The target is the ribosomal subunit interface protein from Cellvibrionaceae.

Target sequence: MQINLSGHHVEVTEALRQCVHAKLSKVFSHNPSLSSISVVLNVEPKQQSVEMITQFMGTQVAIRAVAQDLYEAIPSAAKKLEAALKHRKGQVKSHGNTRVSDNITDGLSVAANVSDEEVNNVA

Starting nanobody binder, numbered sequentially along its chain: QVQLQESGGGLVQAGGSLRLSCAASGRTDSVFAYGWFRQAPGKEREFVATIFASSGSPYYTDSVKGRFTISRDNAKNTVYLQMNSLKPDDTAVYYCAATNSDVFYFDPSSGYDYWGQGTQVTVSS

All structures and binding outcomes here are computed predictions, and none has been measured in an experiment.

## Trial 1: Positions 102 and 104

How does the binder fare with glutamate in place of Asp102 and lysine in place of Phe104, both in CDR3?

Result: Predicted affinity falls sharply, and no reliable complex emerges. Originally, Asp102 forms salt bridges with target Arg64 and Lys80, while Phe104 rests on target Ala62. Lysine may be unwelcome near those positive charges, but neither substitution is tested alone.

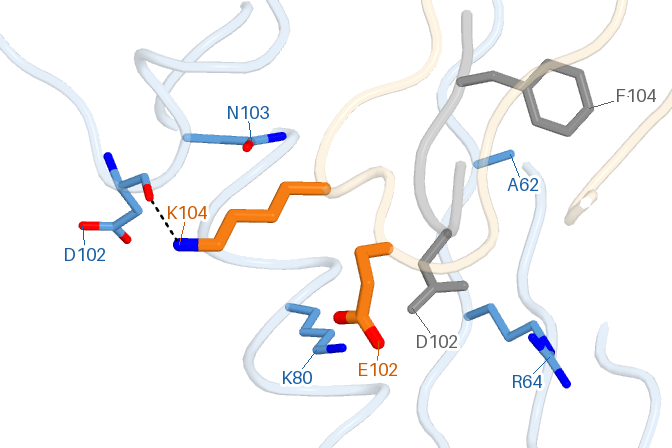
Glu102 and Lys104 near target Ala62, Arg64 and Lys80, with old side chains gray, new ones orange and target residues blue. These views use one predicted model apiece and draw its polar contacts as dashes; the description keeps to bonds found in a majority of the models.

## Trial 2: Positions 52 and 104

What about aspartate in place of Phe52, in CDR2, and tyrosine in place of Phe104?

Result: This variant is predicted to bind far more weakly, and its placement is uncertain. Phe52 normally covers target Glu51, Ile53 and Ala62, so aspartate probably sacrifices nonpolar contact while bringing two negative charges together.

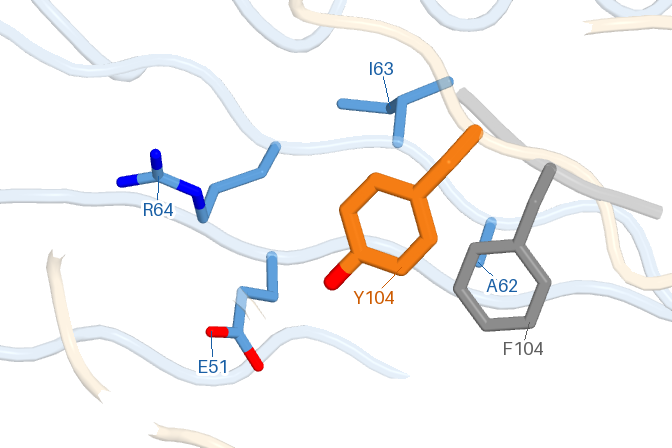
Tyrosine in place of Phe104, near target Ala62, Ile63 and Arg64.

## Trial 3: Positions 32 and 101

What follows from methionine in place of Phe32, in CDR1, and glycine in place of Ser101, in CDR3?

Result: The pair is predicted to be harmful. Met32 keeps the ring's contacts with target Ile63 and Arg64 but loses Glu51 and Ala62. Gly101 gains a backbone hydrogen bond to target Arg64, apparently too little compensation.

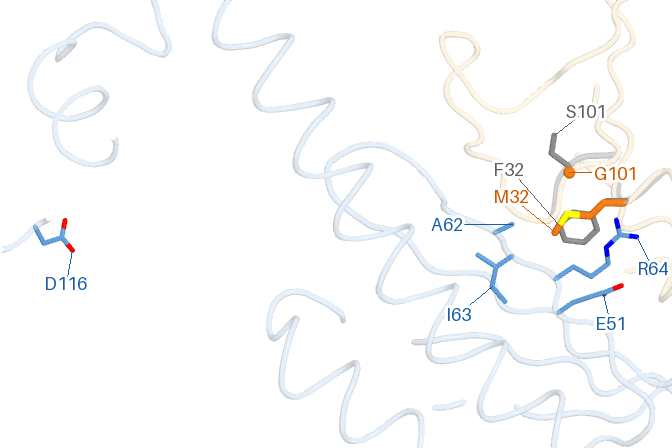
Met32 and Gly101 with target Glu51, Ala62, Ile63 and Arg64.

## Trial 4: Positions 54 and 103

How do aspartate in place of Ser54, in CDR2, and glutamate in place of Val103, in CDR3, perform?

Result: Predicted affinity is about unchanged, and the starting design remains the current lead. Asp54 gains a backbone hydrogen bond to target His8 but approaches the like charge of target Glu51, effects that may cancel. Position 103 trades contact with target Ile63 for the helix residue Ala84.

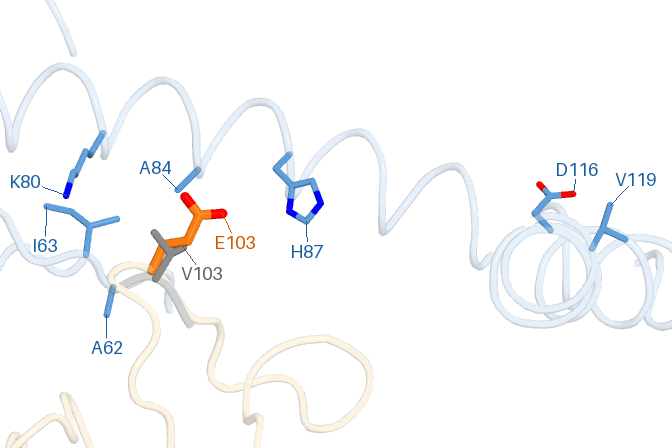
Glutamate in place of Val103, near target Ile63, Lys80 and Ala84.

## Trial 5: Positions 32 and 104

What happens with tyrosine in place of Phe32 and tryptophan in place of Phe104?

Result: The design is inferior by the score. Trp104 adds contact with target Ile63, but Tyr32 retains only target Arg64, which loses its hydrogen bonds to the backbones of binder Ser30 and Asn100. The larger rings may push the loops out of position.

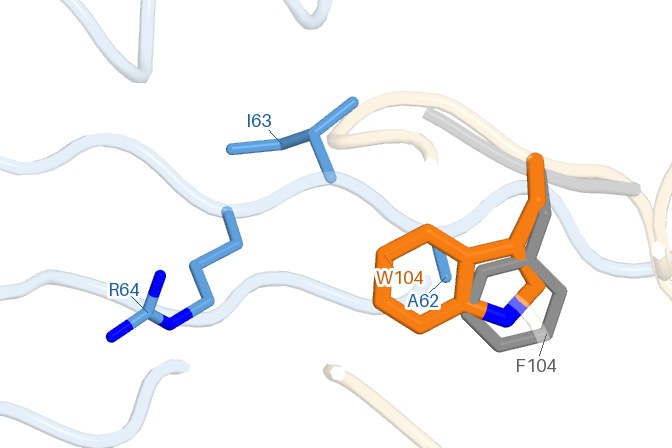
Tryptophan in place of Phe104, beside target Ala62, Ile63 and Arg64.

## Trial 6: Positions 32 and 59

What comes of leucine in place of Phe32 and, in CDR2, phenylalanine in place of Tyr59?

Result: These substitutions are predicted to destabilize the complex greatly. Phe59 keeps target Ile53 and adds Ser38 and Gln60, but Leu32 touches only target Arg64. As the binder shifts, that arginine loses its bonds to binder Ser30, Asn100 and Asp102's carboxylate, which likely outweighs the gains.

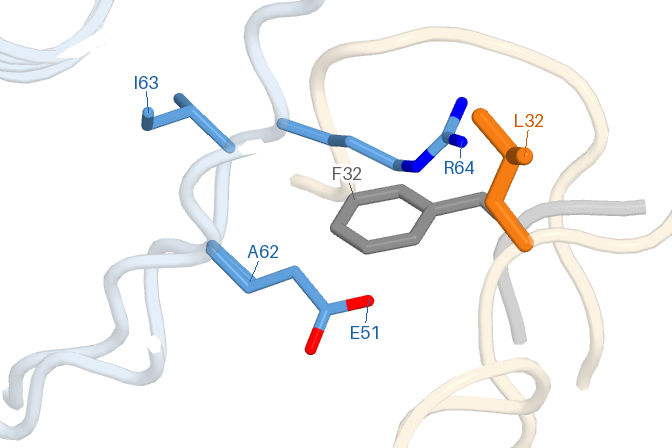
Leucine in place of Phe32, with target Glu51, Ala62, Ile63 and Arg64.

## Trial 7: Positions 104 and 107

How does CDR3 respond to leucine in place of Phe104 and asparagine in place of Asp107?

Result: Predicted affinity rises, and this variant becomes the current lead. Both positions keep their backbone hydrogen bonds, to target Ala62 and Thr59 respectively. Yet the packing against target Ala62 and the salt bridge to target Arg88 disappear, so the contacts do not explain the gain.

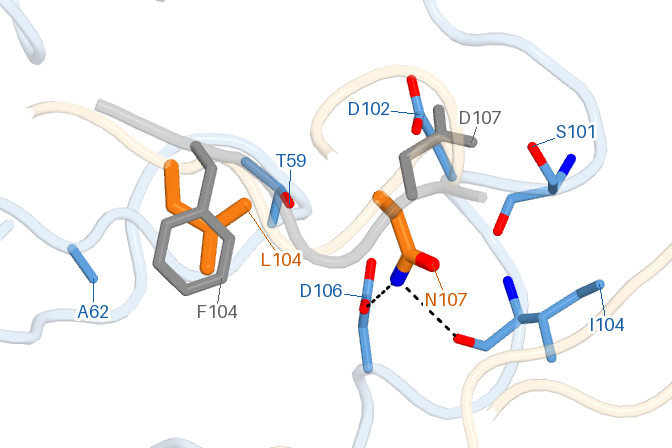
Leu104 and Asn107 near target Thr59 and Ala62, with the old binder superimposed on the new pose.

## Trial 8: Positions 102 and 107

What do glycine in place of Asp102 and valine in place of Asn107 do?

Result: The binder is predicted to bind much more weakly. Both backbones keep their hydrogen bonds, but glycine cannot form salt bridges with target Arg64 and Lys80. Losing that charge pairing is a likely cause, though valine may contribute.

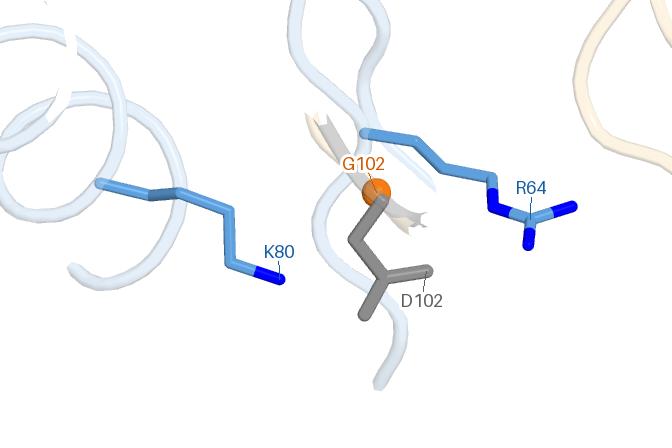
Glycine in place of Asp102, beside target Arg64 and Lys80.

## Trial 9: Positions 58 and 102

What if the binder has tyrosine in place of both Pro58, in CDR2, and Asp102?

Result: Predicted affinity falls. Position 58 makes no lasting target contact either way. Tyr102 keeps the backbone bond to target Arg64 and leans on target Lys80, but a neutral ring seems a poor replacement for the salt bridges.

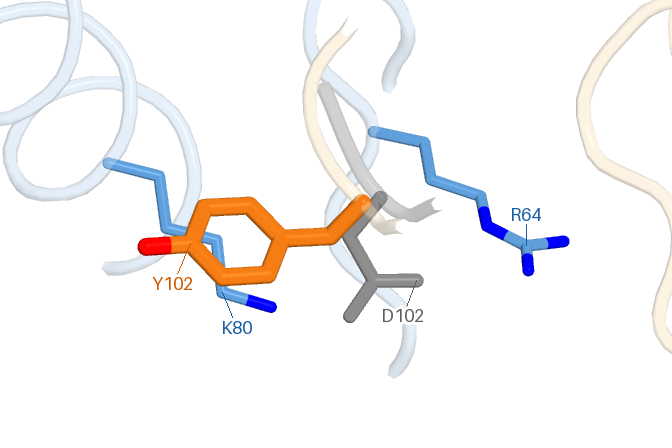
Tyrosine in place of Asp102, beside target Arg64 and Lys80.

## Trial 10: Positions 106 and 108

How do proline in place of Phe106 and aspartate in place of Pro108 fare in CDR3?

Result: They are predicted to be harmless but bring no clear gain, and are not kept. Proline, lacking an amide hydrogen, loses the backbone bond to target Gln60 but adds contact with target Ala62, perhaps an even trade. Position 108 still has no steady partner.

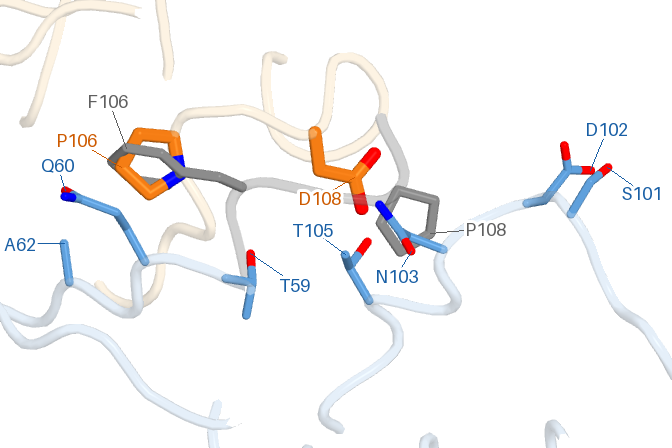
Pro106 and Asp108 with target Thr59, Gln60 and Ala62.

## Trial 11: Positions 52 and 59

What is the effect of alanine in place of Phe52 and isoleucine in place of Tyr59?

Result: This design is far inferior by the score. Ile59 still meets target Ile53, whereas Ala52 loses target Ile53 and Ala62 and only grazes Glu51. A methyl group is probably too small to cover this surface.

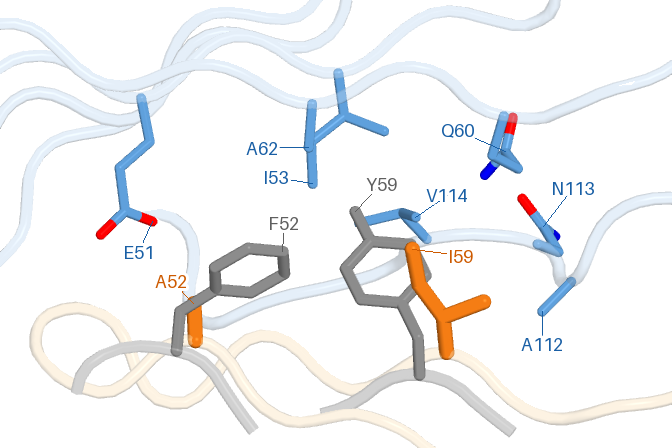
Ala52 and Ile59 with target Glu51, Ile53, Gln60 and Ala62.

## Trial 12: Positions 52 and 107

What about tyrosine in place of Phe52 and leucine in place of Asn107?

Result: The pair is predicted to be very harmful. Tyr52 gives up target Glu51 and hydrogen bonds to target Gln60, while Leu107 exchanges a backbone bond to target Thr59 for packing. Either the added hydroxyl or the lost bond could be responsible.

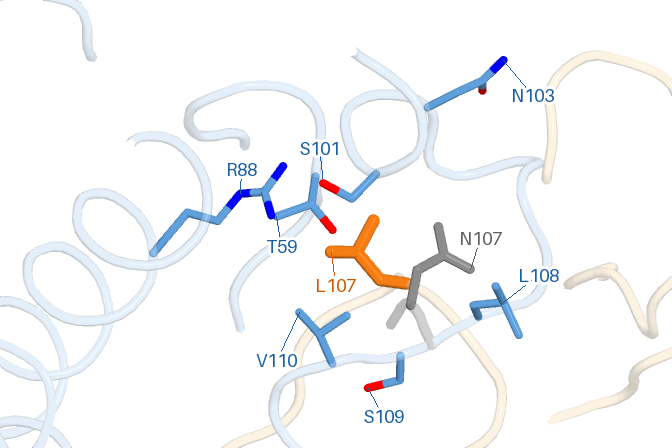
Leucine in place of Asn107 near target Thr59 and Arg88, with the old binder overlaid on the new pose.

## Trial 13: Positions 54 and 106

What happens with threonine in place of Ser54 and isoleucine in place of Phe106?

Result: The variant is predicted to bind more tightly and becomes the current lead. Thr54 keeps serine's hydrogen bonds to target His8 and Glu44 and now also packs against target Asn42 and Glu44. Ile106 preserves the backbone bond to target Gln60 while adding target Ile53 and Ala62. Either branched side chain may improve the fit.

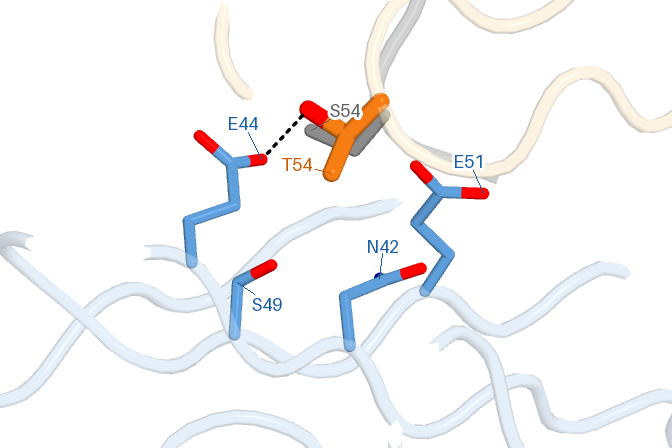
Threonine in place of Ser54 near target Asn42 and Glu44, with the old binder overlaid on the new pose.

## Trial 14: Positions 32 and 52

How do lysine in place of Phe32 and aspartate in place of Phe52 perform?

Result: Predicted affinity falls steeply, leaving no dependable model of the complex. Together the rings cover target Glu51, Ile53 and Ala62 through Arg64. Charged groups are costly to bury and probably cannot replace that packing.

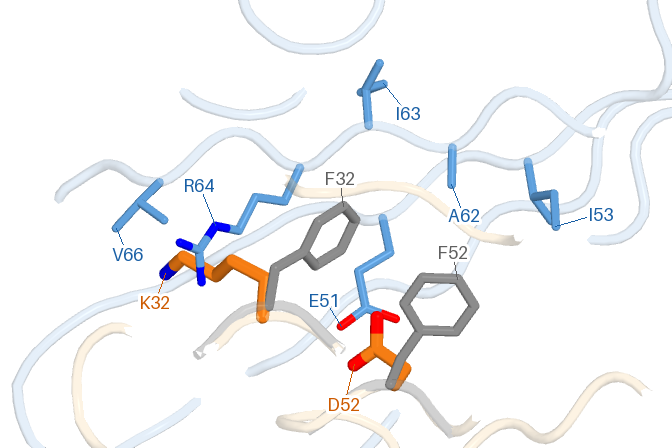
Lys32 and Asp52 laid onto the earlier design's pose, near target Glu51, Ile53, Ala62 and Arg64.

## Trial 15: Positions 52 and 108

What follows from leucine in place of Phe52 and isoleucine in place of Pro108?

Result: The substitutions are predicted to stabilize the complex, and both enter the current lead. Leu52 holds target Glu51 and Ile53 but loses Ala62, and Ile108 merely brushes target Thr59 and Arg88. The benefit may be indirect, since binder Asn107 gains hydrogen bonds to target Gly58 and Thr59, and binder Tyr105 regains contact with target His87.

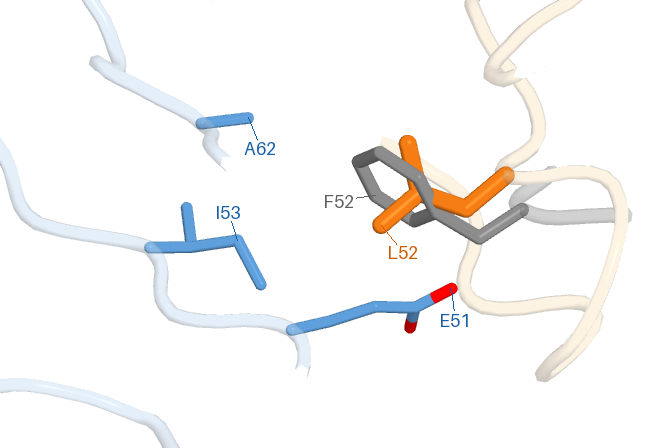
Leucine in place of Phe52, with target Glu51, Ile53 and Ala62.

## Trial 16: Positions 54 and 103

What do asparagine in place of Thr54 and isoleucine in place of Val103 do?

Result: The design is roughly level by the score, so the current lead stands. Asn54 loses the backbone bond to target His8 and only skims target Asn42 and Glu44. Ile103 reaches target Ala84 as well as Ile63, possibly offsetting that loss.

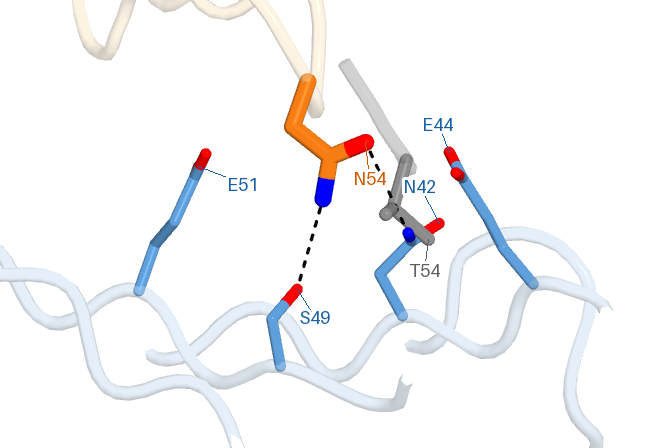
Asparagine in place of Thr54, near target Asn42, Glu44, Ser49 and Glu51.

## Trial 17: Positions 54 and 104

What comes of leucine in place of Thr54 and lysine in place of Leu104?

Result: The variant is predicted to bind far more weakly and is set aside. Leu54 retains only target Asn42. Lys104 keeps the backbone bond to target Ala62, but neighboring binder Tyr105 loses its hold on target Ala84 and His87. Leucine may suit its polar surroundings poorly, or lysine may disturb CDR3.

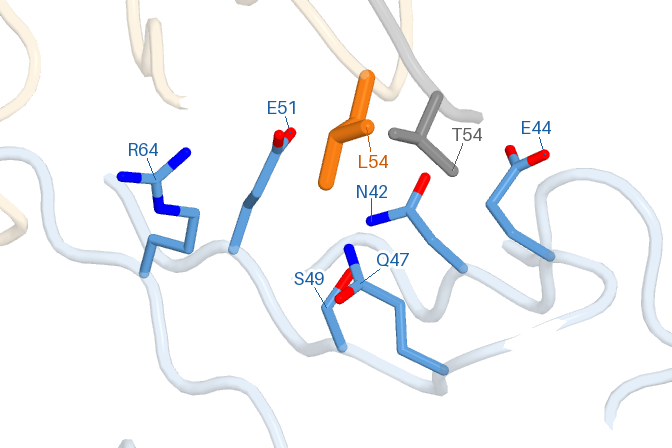
Leucine in place of Thr54, near target Asn42, Glu44 and Glu51.

## What the predictions favor

The best design comes from trial 15 and is far superior to the start by the score. It carries the substitutions Leu52, Thr54, Leu104, Ile106, Asn107 and Ile108.

Final sequence: QVQLQESGGGLVQAGGSLRLSCAASGRTDSVFAYGWFRQAPGKEREFVATILATSGSPYYTDSVKGRFTISRDNAKNTVYLQMNSLKPDDTAVYYCAATNSDVLYINISSGYDYWGQGTQVTVSS

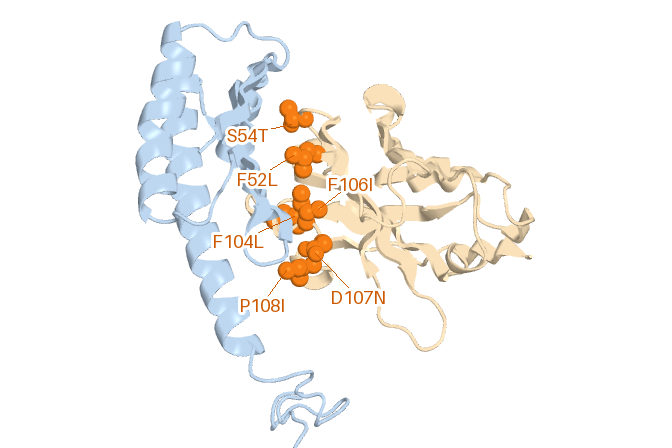
The final complex, with the target pale blue, the binder pale orange and side chains that differ from the start as orange spheres.

The predictions favor a CDR3 whose backbone at positions 102, 104 and 106 pairs with the target strand at Arg64, Ala62 and Gln60, while binder Tyr105 reaches the target helix. Because substitutions come in pairs, individual side-chain preferences are inferences. They point to aspartate at binder position 102 for target Arg64 and Lys80, phenylalanine at 32 over the strand, and leucine or phenylalanine at 52 against target Ile53. Aliphatic residues suit 104 and 106, and small polar ones suit 54 and 107, while 103 and 108 appear tolerant.

The predictions disfavor designs that replace binder Phe32 or Asp102, shrink position 52 or make it more polar, put lysine or a larger ring at 104, or make 54 or 107 hydrophobic.